Designing a minibinder for a Streptomyces anti-sigma factor antagonist

The target is an anti-sigma factor antagonist from an unclassified Streptomyces.

Target sequence, possibly one domain of the protein: MPREPVSPAQQIHVYETAGRTVVQLHGEIDIAVVLRVTAEMDAAINRPNTDVVVDLGPVEFLDCSGLGLLCRARRRAEERGGRLTLVCPHPRIRRMLRIVELDRVFAVTSTVDEALGVRTPAS

Starting minibinder: PSRQTRKMVEAVKKARELAKEAVEKGEDAQEVAKKYYDEVVKELGLEDPDVKDLLRVMFSAAVLLVLGEMPKEEFEKLLRLFIKAVS

Co-folded model of the target and the binder:
């Protein structure tokens, strides 16, 4: 049985910038993709920079498993005292988030630069 | 709810049944549900991308419920939100 070629680097790319860890996802995020990328997502969240940006710019679609991946990532970042910001320029995905009542759960911006400019007040 | 909304809800219920049958046969429940989703979109003539996206999310939720990855209460909440959104 042929399997879809899977490269973790093609579906998830992790880098650090401006004191943040950025996790960029690509394509359609379904059960198979979630199973392949969860470990790398968890590792990204455990990096010393506790604030995480998840960049959905290259994402075409998120099904319910993909939404679960985002919720898991947010929970894990918060357990470390950090925050998770979503970058989502797609009106269709943003509308879906609003309808399933996840728009209030996530801080959402349209670009990575906006996410990097979102700061917690100095304590 | 409209006739088309009721047909979509029945399709979600059938997707759950098909996913359960797939698991029992050792088949890929997500692929079975995806094939059925394509059939329902064609059969019902769904053209609104937002409606299609939401139905796809509901089929995914049905698979997760069958796999034990989603609480029944959360699935029922999503179904209520889906009905409201497409009605």
């Amino acid at each position: 049985m042929p399997r879809e070629p899977v490269s973790p680097a093609q579906q998830i790319h992790v880098y650090e910038t401006a004191g943040r860890t950025v996790v960029q996802l690509h394509g359609e995020i379904d059960i198979a993709v979630v199973l392949r990328v969860t470990a790398e997502m968890d590792a990204a969240i455990n990096r010393p920079n506790t604030d995480v940006v998840v960049d959905l710019g290259p994402v075409e679609f998120l099904d319910c498993s993909g939404l679960g991946l985002l919720c898991r990532a947010r929970r894990r970042a918060e357990e470390r005292g950090g925050r998770l910001t979503l970058v989502c320029p797609h009106p269709r995905i943003r509308r879906m988030l609003r309808i399933v009542e996840l728009d209030r759960v996530f801080a959402v911006t349209s670009t990575v630069d906006e996410a990097l400019g979102v700061r917690t007040p100095a304590s | 709810p409209s006739r088309q909304t009721r047909k979509m809800v029945e399709a979600v219920k059938k997707a759950r049944e098909l996913a359960k049958e797939a698991v029992e046969k050792g088949e890929d429940a997500q692929e079975v549900a995806k094939k059925y989703y394509d059939e329902v979109v064609k059969e019902l003539g769904l053209e609104d991308p937002d409606v299609k996206d939401l139905l796809r999310v509901m089929f995914s939720a049905a698979v997760l419920l069958v796999l034990g990855e989603m609480p029944k209460e959360e699935f029922e909440k999503l179904l209520r939100l889906f009905i409201k959104a497409v009605s």

All structures and binding outcomes here are computed predictions, and none has been measured.

Step 1 changes L to Y at position 81, in the binder's fourth helix. If this larger, aromatic side chain is introduced, binding is predicted to weaken. Neither version can be placed reliably on the target, so contacts cannot explain the difference. The starting design remains the incumbent, the best design so far and the basis for the next change.

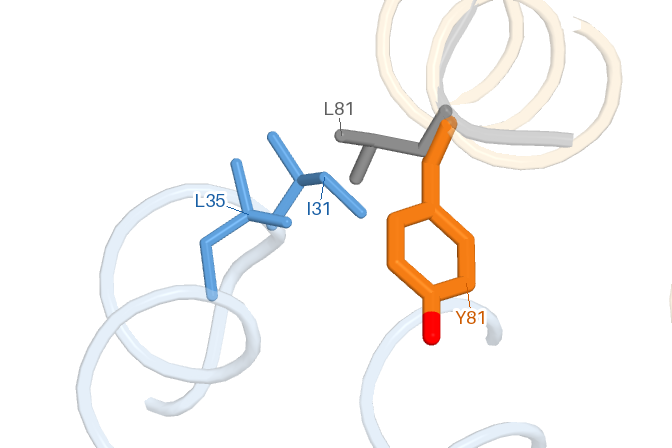
L to Y at position 81 near target I31 and L35, with the old binder laid onto the new pose, the old side chain gray, the new one orange and target residues blue. These views use one predicted model apiece and draw its polar contacts as dashes; the discussion ignores those that don't recur across predictions.

Step 2 changes A to I at position 61, in the third helix. For this variant, predicted binding deteriorates. A methyl group becomes a bulky, branched side chain, but with neither pose trustworthy, there is no telling what it meets. The incumbent stays.

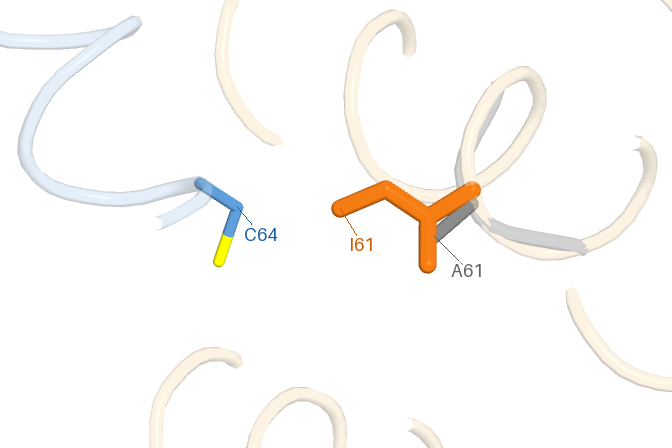
A to I at position 61 near target C64, with the old binder laid onto the new pose.

Step 3 changes R to Y at position 16, in the first helix. Honestly, this mutant looks like a large improvement in predicted binding. The binder now has a credible pose, yet its Y16 makes no consistent contact with the target. The benefit may be indirect, perhaps through the way the binder's own helices sit together. This variant becomes the incumbent, and Y16 carries forward.

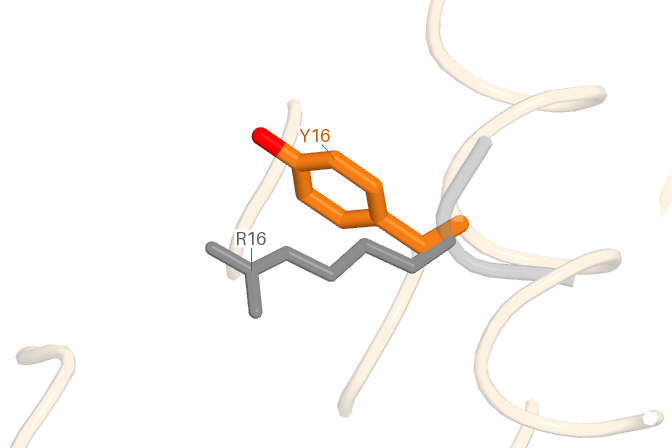
R to Y at position 16, with no target residue close enough to draw.

Step 4 changes L to F at position 54 and R to N at position 56, both in the third helix. If these are applied, computed binding goes down sharply. In the incumbent, L54 rests against target I99, while R56 forms a salt bridge with target E28 and lies against target F61. The variant has no dependable pose. Phenylalanine may be too bulky, and asparagine lacks arginine's charge and reach, so either could be responsible.

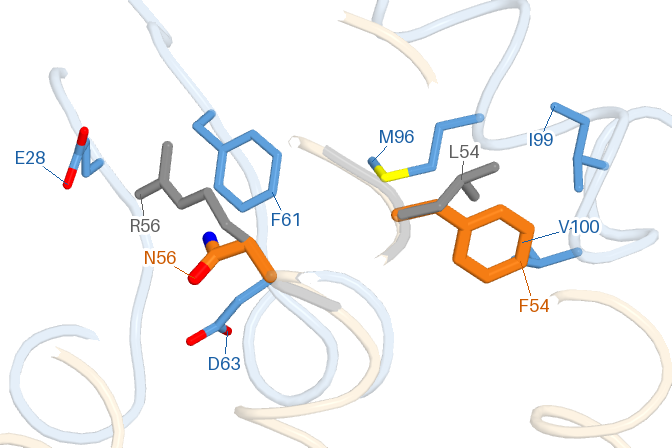
L to F at position 54 and R to N at position 56, laid onto the incumbent's pose near target E28, F61 and I99.

Step 5 changes Q to I at position 30, in the second helix, and D to G at position 53, in the third. If both are introduced, binding is expected to weaken greatly. Binder Q30 touches target D30 and I31 and hydrogen bonds to the latter's backbone. Binder D53 meets target F61 and forms a salt bridge with target R92. Neither replacement can supply those polar interactions, and glycine tends to loosen helices, which may be why the pose becomes uncertain.

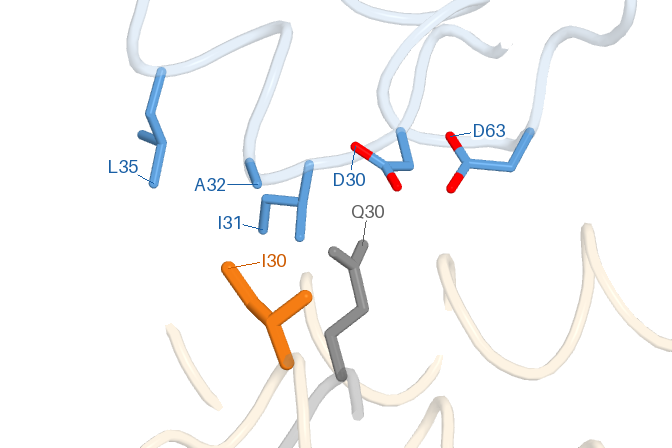
Q to I at position 30, with target D30, I31 and A32.

Step 6 changes L to S at position 54. For this variant, modelled binding deteriorates badly, and no reliable pose remains. Small, polar serine is a poor substitute for a leucine lying against the greasy side chain of target I99. Since the change comes alone, it suggests that this leucine matters, whether for that contact or for the binder's own fold.

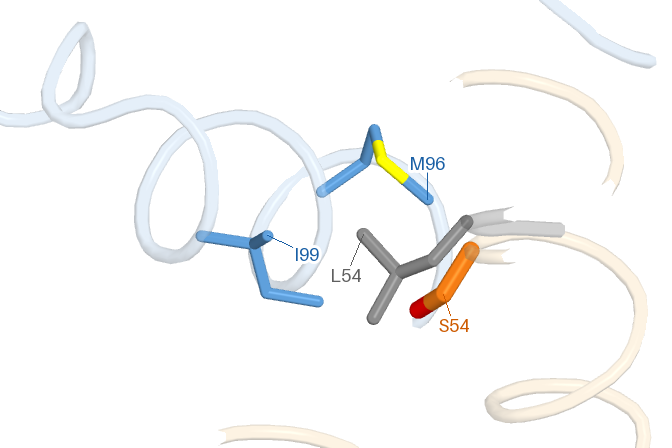
L to S at position 54, with target M96 and I99.

Step 7 changes R to E at position 56. This mutant looks like a long step backward in the predictions. Arginine pairs with target E28 and covers part of target F61, whereas glutamate would bring a negative charge toward that same acidic residue. The variant cannot be placed with confidence, but trading attraction for repulsion is a plausible cause.

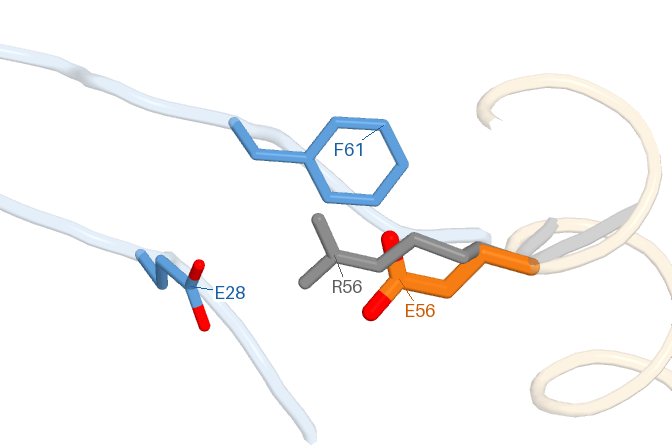
R to E at position 56, laid onto the incumbent's pose beside target E28 and F61.

Step 8 changes L to V at position 54 and K to G at position 77, in the fourth helix. If the pair is applied, predicted binding drops steeply. Valine is still hydrophobic, but it is shorter and may not reach target I99 as leucine does. Glycine cannot make the salt bridge from binder K77 to target E101. Both also favor helices less than the residues they replace. The pose becomes unreliable, and the blame cannot be divided.

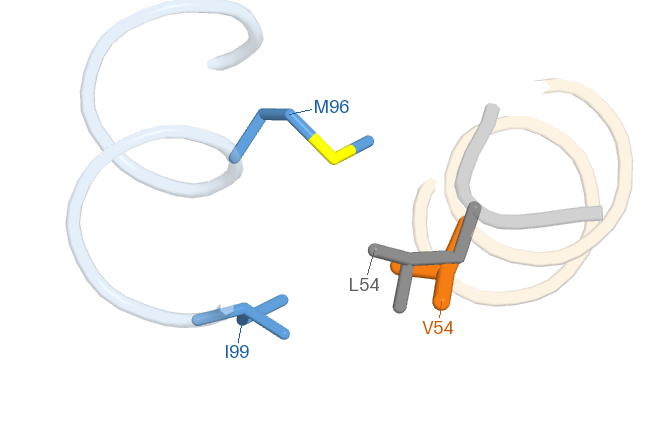
L to V at position 54, with target M96 and I99.

Step 9 changes L to Y at position 54 and L to F at position 81. If these two rings are introduced, binding is predicted to weaken severely. The incumbent's leucines cover one short stretch of the target, with the first on I99 and the second on V100 and E101. The variant has no clear placement, possibly because rigid aromatic groups fit this stretch less well.

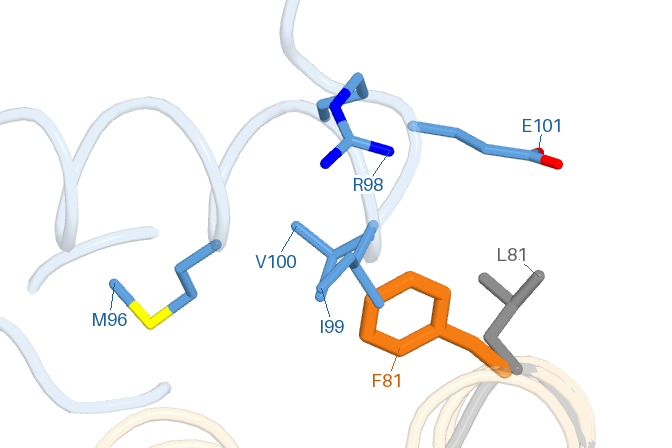
L to F at position 81, laid onto the incumbent's pose near target M96, I99, V100 and E101.

Step 10 changes P to E at position 49, in the third helix, and L to F at position 81. For this variant, computed binding deteriorates sharply, and the pose is again uncertain. Binder P49 only grazes target R92, and although glutamate might attract that arginine, no net benefit appears. Phenylalanine at binder position 81, in place of the leucine on target V100 and E101, is a suspect shared with step 9, but neither step isolates it.

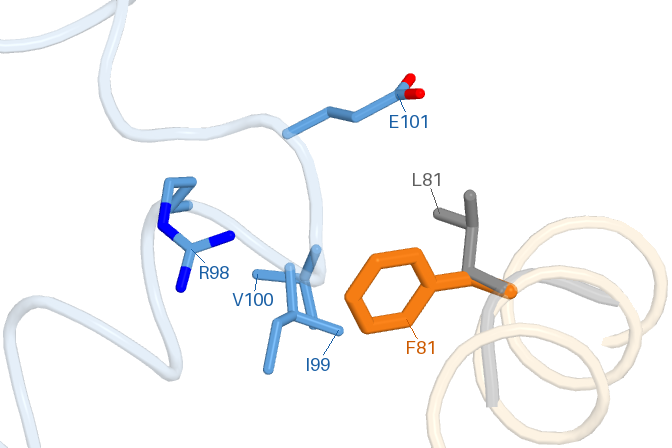
L to F at position 81, laid onto the incumbent's pose near target R98, I99, V100 and E101.

Step 11 changes V to L at position 63, in the third helix. Honestly, this mutant looks like a step backward in modelled binding. The valine sits against target I31, while leucine only brushes it despite having an extra carbon. Valine branches closer to the backbone, which may put its bulk just where this contact needs it.

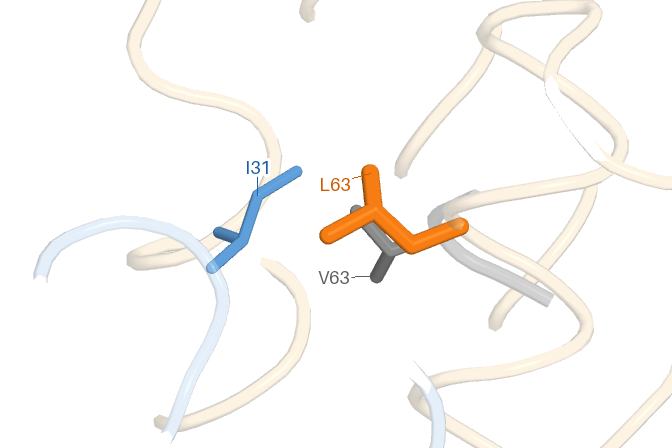
V to L at position 63, with target I31.

Step 12 changes S to H at position 60, also in the third helix. If this is applied, binding is expected to go down a long way. The serine nestles against target D63 and C64, hydrogen bonding to the former and to the backbone of the latter. With histidine there is no convincing pose. Its ring can form hydrogen bonds too, but is probably too large for this spot.

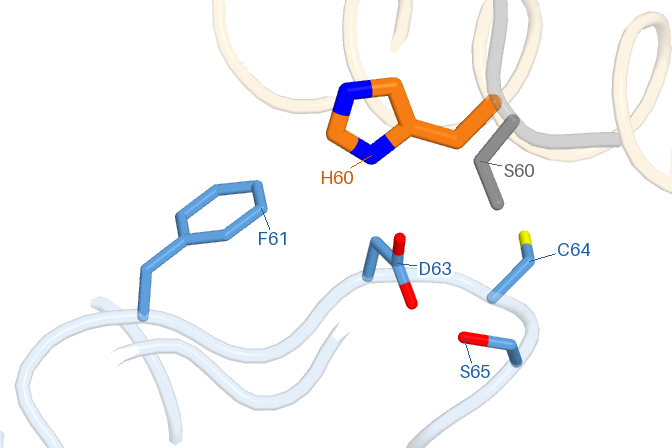
S to H at position 60, with target F61, D63, C64 and S65.

Step 13 changes A to K at position 85, in the fourth helix. If lysine is introduced here, predicted binding weakens. Alanine hardly reaches target I99, whereas lysine lies against it, and binder K34 gains a salt bridge with target E28 elsewhere. These added contacts do not explain the decline. The incumbent is still the design from step 3.

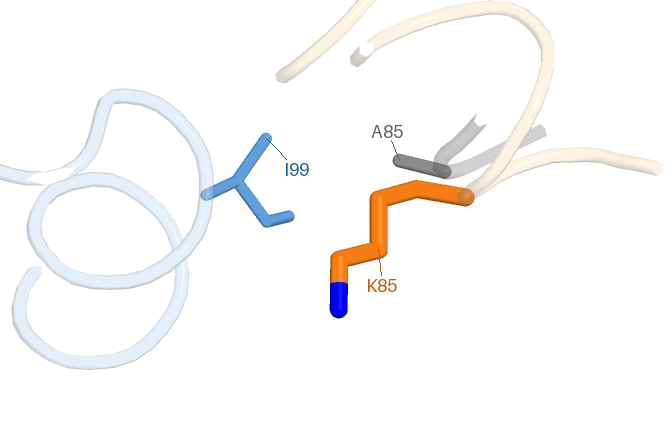
A to K at position 85, with target I99.

Step 14 changes Q to Y at position 30 and L to K at position 81. For this variant, binding is predicted to deteriorate greatly, with no trustworthy pose. Tyrosine may crowd target D30 and I31, where glutamine fits and donates a hydrogen bond. Lysine could in principle pair with target E101, but it offers a poorer hydrophobic partner for target V100. Either change could account for the loss.

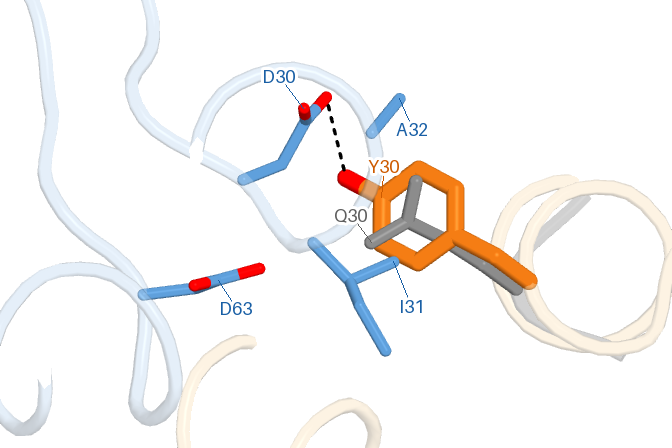
Q to Y at position 30, with target D30, I31 and A32.

Step 15 changes Q to N at position 30 and M to L at position 70, in a binder loop. This mutant looks like a major improvement in computed binding. The shorter asparagine stays against target I31 but gives up the backbone hydrogen bond and the contact with target D30. Leucine touches target C64, as methionine does. Elsewhere, binder D53 gains contact with target M96, and binder S60 stops packing against target C64 while keeping its hydrogen bond to that backbone. The more compact side chains may let the surfaces settle together better, though neither can take the credit alone. Both join Y16 in the new incumbent.

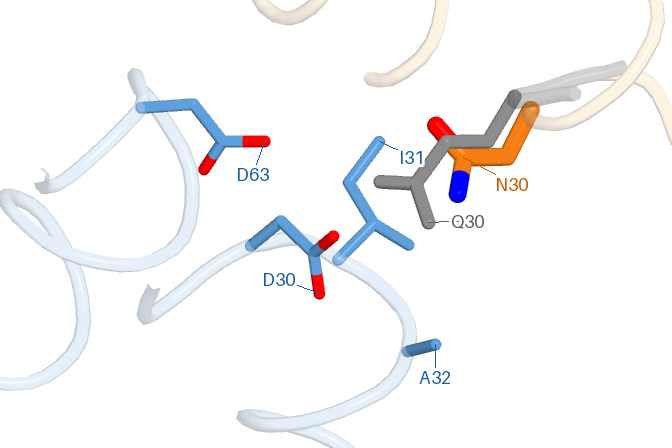
Q to N at position 30, with target D30, I31 and A32.

Step 16 changes K to E at position 77. If this is applied, modelled binding goes down sharply. The salt bridge with target E101 gives way to two negative charges close together. Binder D53 and V57 also lose contact with target M96, and binder L70 with target C64, suggesting that local repulsion shifts the wider interface.

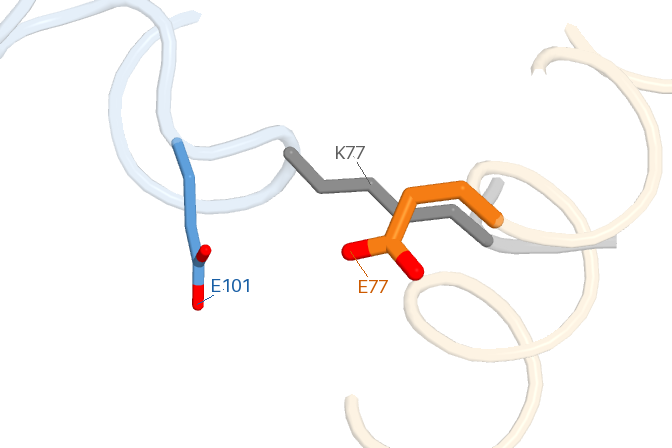
K to E at position 77, with target E101.

Step 17 changes S to Y at position 60. If tyrosine is introduced, binding is expected to weaken drastically. In this incumbent, the serine touches target I31 and D63 and hydrogen bonds to the backbone of target C64. Tyrosine keeps a hydroxyl but holds it at the far end of a ring, and the pose becomes unreliable. As with histidine, lack of room is the likely reason.

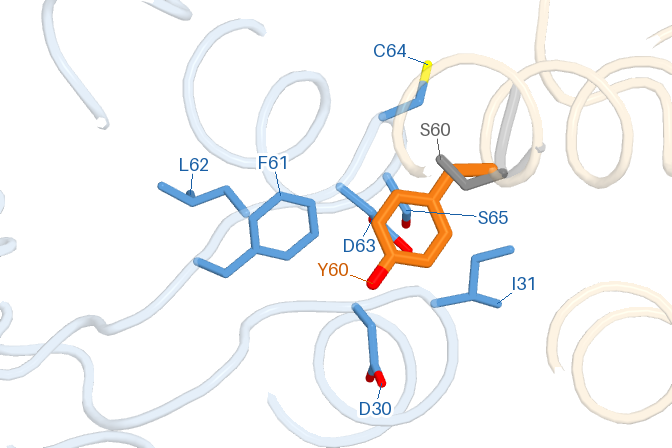
S to Y at position 60, laid onto the incumbent's pose near target I31, D63 and C64.

Step 18 changes V to M at position 57, in the third helix, and L to H at position 81. For this variant, predicted binding deteriorates heavily. Binder V57 sits among target D63, C64 and M96, where a longer methionine may not fit. Histidine is more polar than the leucine that covers target V100 and E101. Without a dependable pose or a test of each change alone, the cause stays open.

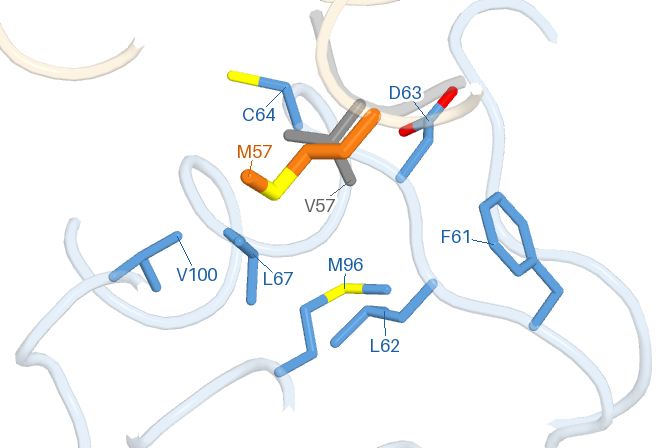
V to M at position 57, with target D63, C64 and M96.

Step 19 changes D to E at position 53 and A to W at position 85. Honestly, this mutant looks like a big step backward in the predictions, and its placement is uncertain. Glutamate keeps the charge, but its extra length may spoil the fit that aspartate has with target F61, M96 and R92. Tryptophan adds considerable bulk where alanine just skims target I99. The two effects cannot be separated, and the incumbent stays.

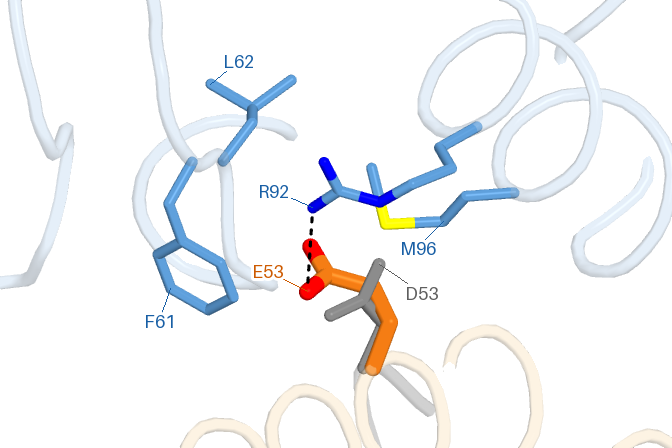
D to E at position 53, with target F61, R92 and M96.

The best design overall is the one from step 15, carrying R to Y at position 16, Q to N at position 30 and M to L at position 70. It is predicted to bind far better than the start, with a confidently modelled interface.

Final sequence: PSRQTRKMVEAVKKAYELAKEAVEKGEDANEVAKKYYDEVVKELGLEDPDVKDLLRVMFSAAVLLVLGELPKEEFEKLLRLFIKAVS

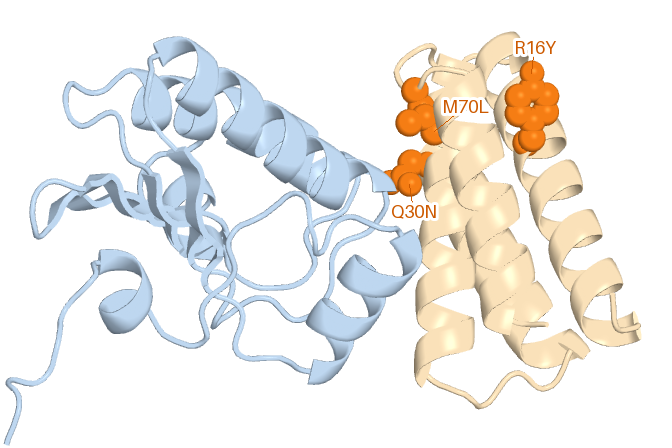
The whole final complex, with the target pale blue, the binder pale orange and side chains that differ from the start as orange spheres.

Against this target, the predictions favor a close-fitting surface of small and aliphatic side chains, centered on the binder's third helix. Binder S60 supplies a small hydrogen bonding group at the backbone of target C64, a residue also contacted by binder V57, A61, L64 and L70. Target I31 is met by binder N30, S60, V63 and L64, with valine preferred to leucine at position 63. Leucines cover the other hydrophobic patch, with binder L54 on target I99 and binder L78 and L81 on target V100.

Around that center, the predictions favor complementary charges. Binder K34, R56 and K77 pair with target D30, E28 and E101, respectively, while binder D50 and D53 pair with target R95 and R92. They also favor binder Y16, away from the interface, and binder N30 and L70 taken together.

The clearest things to avoid, by these predictions, are charge reversal at binder position 56 or 77, a ring at 60 and serine at 54. Lysine at 85 is also disfavored despite its extra contacts. Every replacement tried for binder L54 or L81 belongs to a poorer variant, usually alongside another change, so leucine remains the best supported choice at both.